An arginine stands in one helix of this site on NifD, a nitrogen fixation protein from Nitrospirota, sharing the surface with alanines, threonines, other charged residues and a short loop. The binder is a nanobody, numbered straight along its chain rather than by an antibody scheme. Nothing here is measured: every structure and binding effect is a computational prediction.

The target, possibly a single domain of the protein: MKMIQAVIRTERFKTVEEALDKSGYSSLTTTMVMGRGHQKGLQVGSTHYTTLPKQMVWVVVEDDQVEKAVDIIATAAETGNIGDGKIFVLNVADVIRIRTRERGASAI

The starting nanobody: QVQLVESGGGLVQVGGSLRLSCVVSGSISDLILIGWYRQAPGKRREMVADIVSADNINYAGSVKGRFTISRDNAKKTSYLQMNNVKPEDTGVYYCRLLYDGTYWGQGTQVTVSS

This is the structural model for those sequences.
């Protein structure tokens, strides 16, 4: 099992969420984060921001679904501009459904 | 095999209008996203507009209010209506489809003359 952890533009979240849902990945978790990329911030008017709000999205999938889920997220999140974000793929040792104590793939 | 063919590009005067078409061929049932990208000379390919659903239609800030994306599911066609065009709209316009993978068309040239 892998966790796909994407850090994307906040304005692209709705598109990524709906694309994942239409593809059968309706279980996702998200949070807003503050990130600093290679740009090292942004100037907006007279204010300089050292970090920018981004949306973090993560989905746990089986190994054979990783490339499909990555392609969906990357395609839906892309604008072609600097700051589109990154996708991290992490190993997941186990998943445990709190209600039933089911483990592994059945608990996703 | 899924294929995308863009058409409707050409020369258009500043302030004019142009309508691009993207025809999707092949057996598709539920497409996830269809959109338009453009690439100006020496620049990266950038998103112009995309549709995920009737309630999720998105535009780049530079074209909002001037361009309209639509789709006709019966004809398997997406349209990009370009109104009040500007010199910065010059470039190659690509159709992009997310279905069982990501697909690109070959592009159609749009040239805005002053």

On the target, one helical stretch runs from Arg12 to Ser23 and another from Lys68 to Ala76, followed by the loop holding Glu78, Thr79 and Gly80. Each candidate is compared with the parent, the best design so far.

What does L33W/S53L/D55E/N56L do? Binder Leu33 rests on target Ala76. In CDR2, Ser53 hydrogen-bonds to target Glu18, the Asp55 backbone to Lys14, and Asn56 to Lys14, Thr15 and Glu18.

Prediction: The candidate scores far below the parent, with no reliable pose. Leucines cannot supply those side-chain hydrogen bonds and tryptophan may crowd Ala76, but the effects cannot be separated.

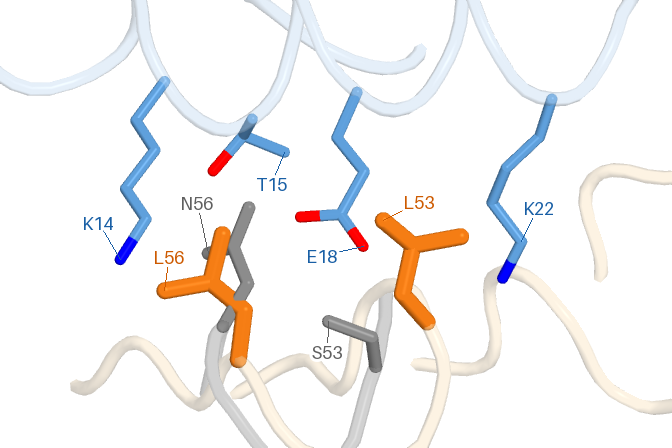
N56L and S53L on the parent's pose near target Lys14, Thr15, Glu18 and Lys22, with old side chains gray, new ones orange and target residues blue. Only one of the repeated predictions is pictured each time, with dashes for its possible hydrogen bonds; the text counts only contacts that most of the models share.

How about T102Y? Thr102, in the binder's CDR3, hydrogen-bonds to target Asp71 and Thr75.

Prediction: The edit is expected to diminish binding. Tyrosine lies against Asp71 without those bonds and leaves Thr75, suggesting that a large ring fits this spot poorly.

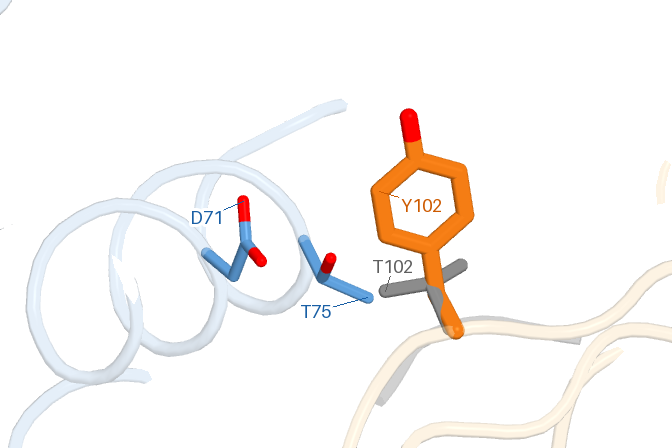
T102Y beside target Asp71 and Thr75.

What happens with L33I/R96H? Binder Leu33 meets target Ala76, while binder Arg96 lies along Thr75 and forms a salt bridge with Glu78.

Prediction: This one lands far below the parent and has no trustworthy pose. Histidine is short and mostly neutral, so it probably loses the salt bridge, though isoleucine's different branching could also matter.

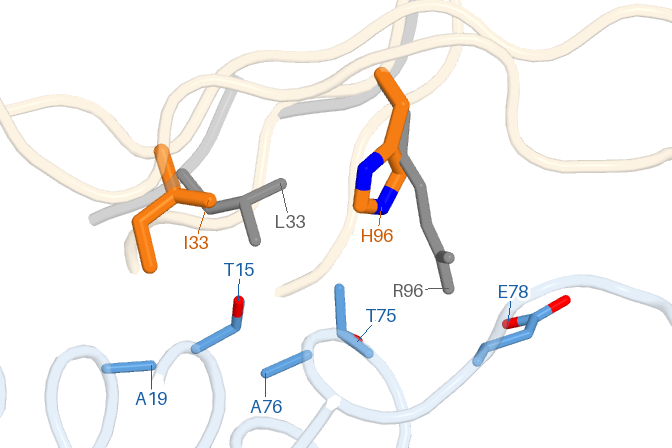
R96H and L33I on the parent's pose, near target Thr75, Ala76 and Glu78.

And L33A/D55G? These edits shrink the binder leucine on target Ala76 and the aspartate whose backbone bonds to target Lys14.

Prediction: Modelled binding drops sharply, and no clear placement emerges. Alanine may leave a gap over Ala76, but neither edit is tried alone.

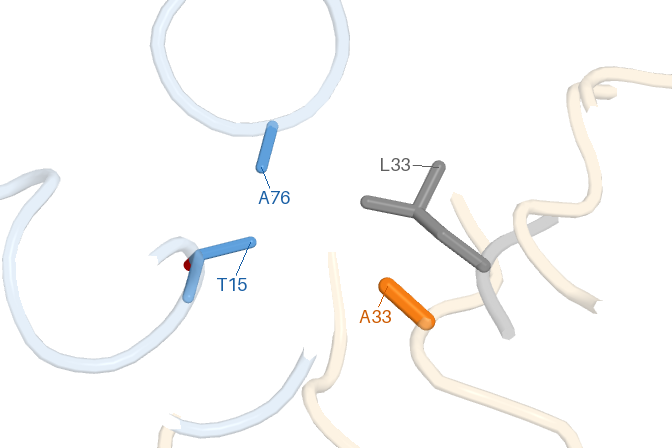
L33A with target Thr15 and Ala76.

How does D50W/L98F/G101Y/T102E fare? Binder Asp50 pairs with target Arg12, and Leu98 sits on target Ile72 and Thr75. Binder Gly101 grazes Asp71, while Thr102 bonds to Asp71 and Thr75.

Prediction: It scores far below the parent, without a dependable pose. Three new rings may be too bulky, and the glutamate would put negative charge beside target Asp71.

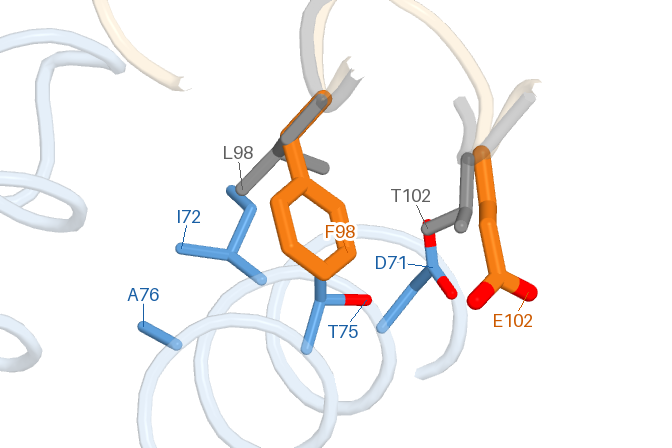
L98F and T102E on the parent's pose, against target Asp71, Ile72, Thr75 and Ala76.

What about L98V alone? Binder Leu98 covers target Ile72 and Thr75.

Prediction: Losing one carbon is predicted to diminish binding greatly, and the pose becomes uncertain. Valine is still hydrophobic, so this patch seems to need leucine's particular reach and shape.

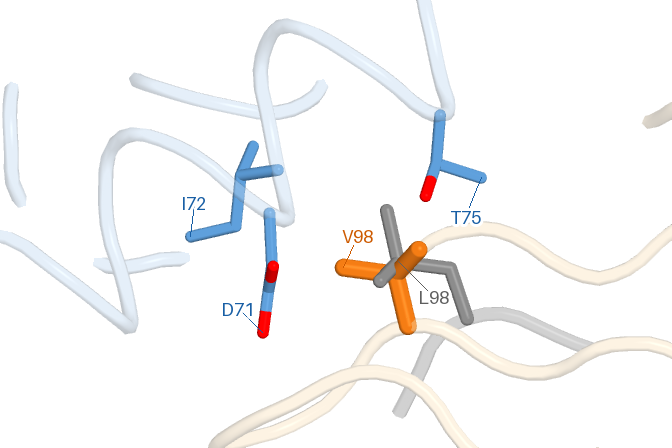
L98V near target Asp71, Ile72 and Thr75.

Where does S29T/N56T land? Ser29, in the binder's CDR1, has no lasting target contact. Asn56 touches target Lys14 and hydrogen-bonds to its backbone, as well as to Thr15 and Glu18.

Prediction: It scores above the parent and replaces it. Thr56 bonds only to Lys14, and Thr29 stays clear. The nanobody shifts, moving its Leu33 from target Ala76 onto Glu18, Ala19 and Lys22, while its Ile32 leaves Ala19 and its Tyr37 releases the Glu78 backbone. The new seating may explain the gain, but neither edit can claim it alone.

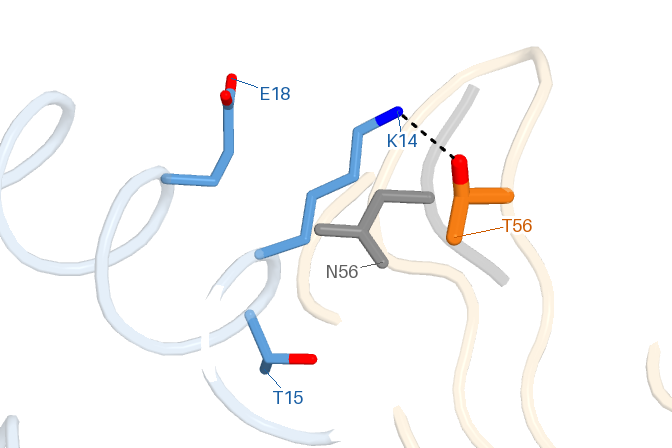
N56T beside target Lys14, Thr15 and Glu18.

What does D30Y do to this new parent? Asp30, in the binder's CDR1, makes no consistent contact with the target.

Prediction: The candidate falls far below the parent, with no convincing pose. The contacts offer no explanation.

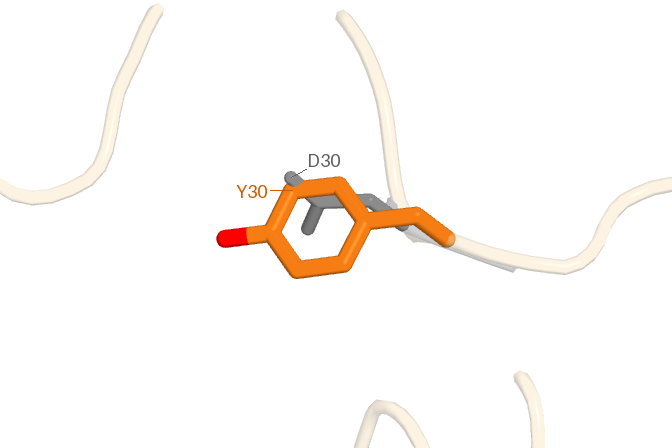
D30Y, with no target residue close enough to draw.

How about G101I? The backbone of binder Gly101 now hydrogen-bonds to target Ser23.

Prediction: Computed binding is greatly diminished, and the nanobody finds no reliable placement. Glycine allows tight turns and close approaches, either of which a branched side chain could obstruct.

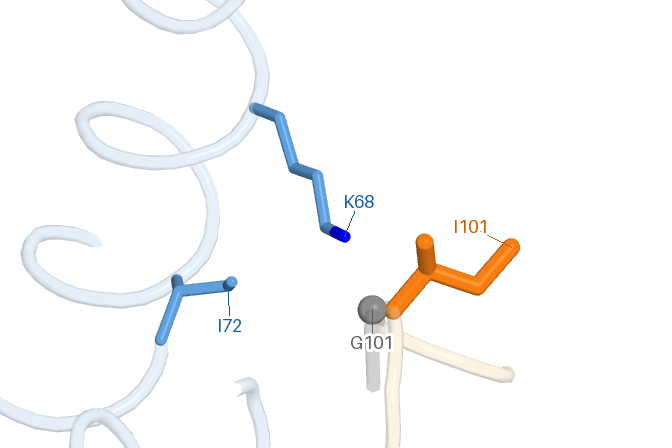
G101I near target Lys68 and Ile72.

What follows from R96E/L98H/Y99E/D100V in CDR3? Binder Arg96 rests on target Thr75, close to the like-charged Arg12. Leu98 covers target Ala19, Thr75 and Ala76, and Tyr99 brushes Ser23. Binder Asp100 bonds to Ser23 through its backbone and forms a salt bridge with Lys68.

Prediction: The set scores far below the parent and yields no credible pose. Any relief from repulsion near Arg12 is presumably outweighed by other changes, such as a polar ring on the hydrophobic patch and the removal of Lys68's partner.

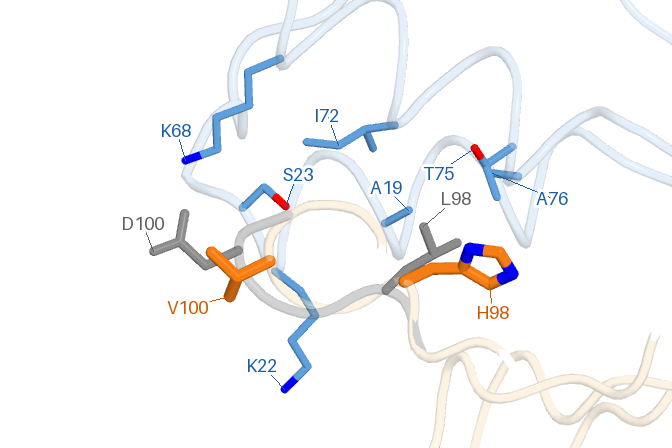
L98H and D100V on the parent's pose, among target Ala19, Ser23, Lys68, Thr75 and Ala76.

What comes of D30Y/A54D/D55G/T102V? Binder Asp30, Ala54 and Asp55 have no stable target contacts in this parent. Thr102 bonds to target Asp71 and leans on Thr75.

Prediction: Together the edits are predicted to boost binding, and all are carried forward. Val102 nestles against target Asp71, Ile72 and Thr75, Tyr30 grazes Glu18 and Lys22, and Asp54 and Gly55 stay clear. The pose shifts again: binder Leu33 leaves Glu18, Ala19 and Lys22, Ile32 returns to Ala19, Tyr37 bonds to Glu78 and Ser53 to Glu18.

Valine keeps threonine's shape with a more hydrophobic surface, which plausibly suits Ile72, though its share of the gain is unknown. D30Y scores far lower alone, so its effect evidently depends on the edits around it.

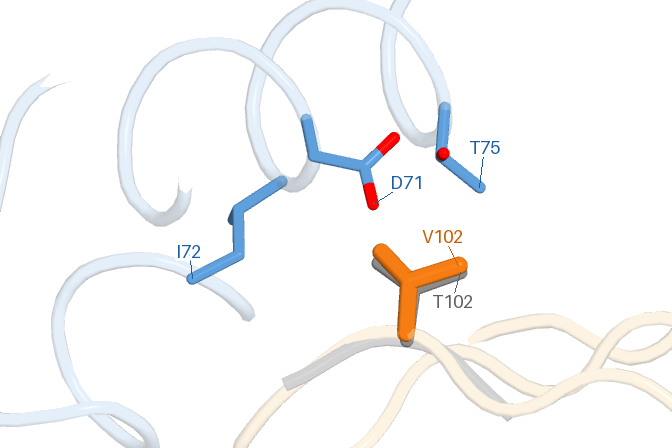
T102V against target Asp71, Ile72 and Thr75.

Where does Y30W/D100T come out? Binder Tyr30 lightly touches target Glu18 and Lys22. Asp100 lies on Lys22 and bonds to Ser23 through its backbone.

Prediction: This pair scores below the parent. Trp30 settles on Lys22, and Thr100 keeps the aspartate's contacts. Removing a negative charge near target lysines may be the cost, but the contacts do not settle it.

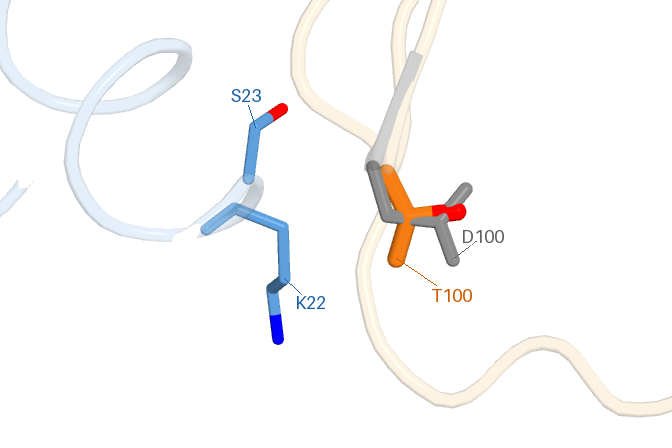
D100T beside target Lys22 and Ser23.

What about I28V? Ile28, in the binder's CDR1, has no regular contact with the target.

Prediction: The candidate is about level with the parent, which stays. Val28 is also out of contact, probably why the trim matters little, although binder Tyr99 picks up a hydrogen bond to target Lys22.

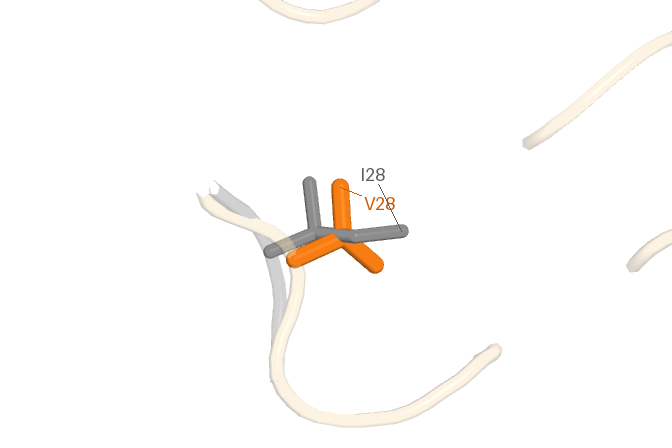
I28V, with no target residue near enough to show.

How does Y30V/D50E/S53T/D54I fare? Binder Tyr30 skims target Glu18 and Lys22, Asp50 forms a salt bridge with Arg12, and Ser53 bonds to Glu18. Binder Asp54 has no steady partner.

Prediction: Expected binding falls steeply, leaving no dependable pose. The edits at 50 and 53 preserve charge and hydroxyl, so altered shape may be involved, but no single cause can be picked out.

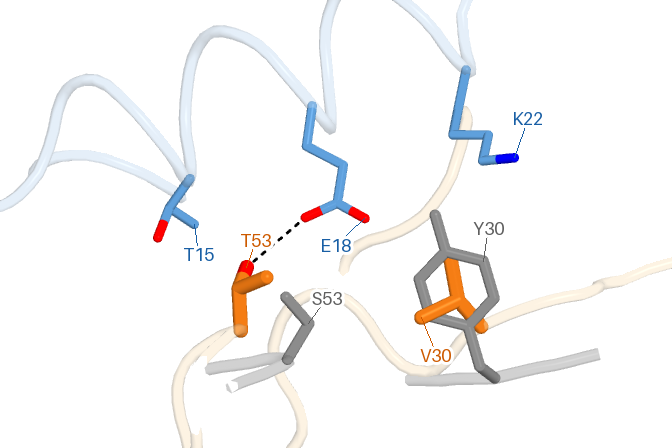
S53T and Y30V near target Thr15, Glu18 and Lys22.

What does D50L do? It replaces the CDR2 aspartate that pairs with target Arg12.

Prediction: It scores above the parent and takes its place. Leu50 only brushes Arg12 and Glu78, and binder Asn58 now hydrogen-bonds to Arg12. Binder Met47 and Asn58 lose contacts with target Thr79, and Ser53 loses its bond to Glu18. Perhaps an acid is costly to bury near Glu78, while Asn58 can satisfy the arginine instead. That would also fit the earlier glutamate candidate, though the tryptophan candidate cautions against assuming any neutral residue will do.

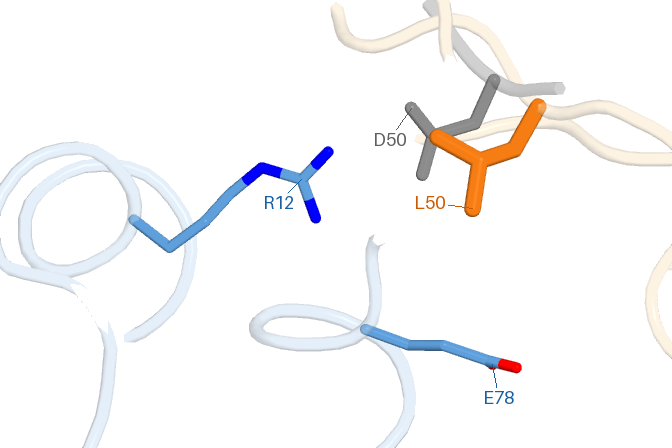
D50L with target Arg12 and Glu78.

And T29V/L98H/G101H/V102I? Binder Thr29 grazes target Lys22, and Gly101 grazes Ser23 and Ile72. Leu98 spans target Ala19, Ile72, Thr75 and Ala76, while Val102 lies on Asp71, Ile72 and Thr75.

Prediction: The result is far below the parent, with no reliable pose. Replacing binder Leu98 or Gly101 alone is already very costly in earlier candidates, making those edits the likeliest causes.

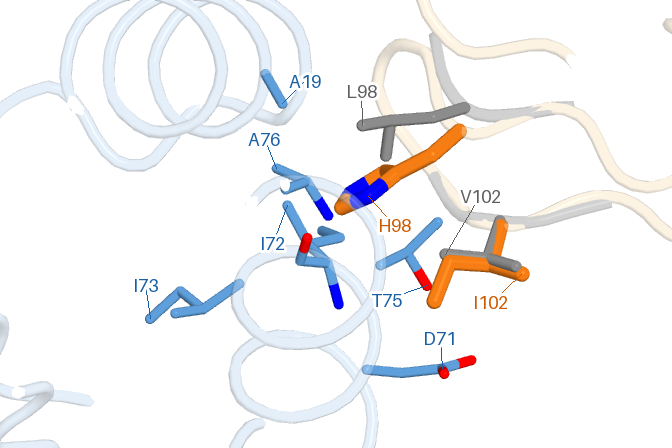
L98H and V102I on the parent's pose, facing target Ala19, Asp71, Ile72, Thr75 and Ala76.

The best design overall is therefore the D50L candidate, carrying S29T/D30Y/D50L/A54D/D55G/N56T/T102V. It scores far above the starting nanobody, and its interface is predicted with confidence.

Its sequence: QVQLVESGGGLVQVGGSLRLSCVVSGSITYLILIGWYRQAPGKRREMVALIVSDGTINYAGSVKGRFTISRDNAKKTSYLQMNNVKPEDTGVYYCRLLYDGVYWGQGTQVTVSS

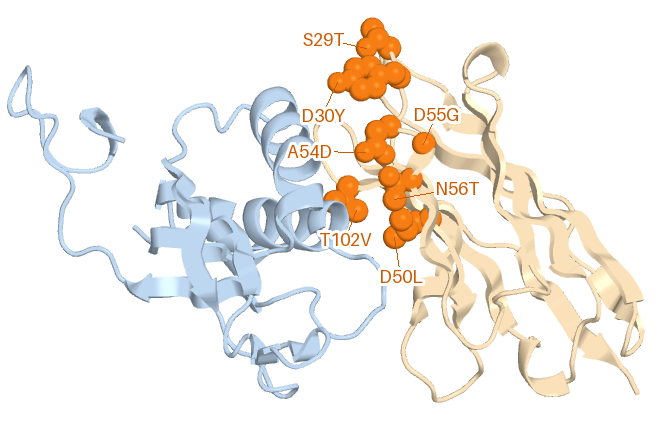
The final complex, with the target pale blue, the binder pale orange and side chains that differ from the start as orange spheres.

The predictions favor closely fitted aliphatic side chains over the target's Ala19, Ile72, Thr75 and Ala76. Binder Leu98 spans that patch, flanked by Ile32, Leu33 and a compact Val102, with glycine kept at 101. Leu98 and Gly101 have the most direct support, since a single edit to either greatly diminishes predicted binding.

Around the patch, the favored design meets target Glu78 with a salt bridge from binder Arg96 and a hydrogen bond from Tyr37, while Met47 lies along the loop. Binder Tyr30 bonds to Glu18 and joins Tyr99 and Asp100 against Lys22, though that tyrosine is favored only in company with other edits. Near target Arg12, the predictions prefer leucine to aspartate at binder position 50, with neutral Asn58 supplying the hydrogen bond.

They argue against shortening Leu98, adding bulk at 101 or placing a large ring at 102, and every candidate that changes binder Leu33 or Arg96 scores far lower, albeit alongside other edits.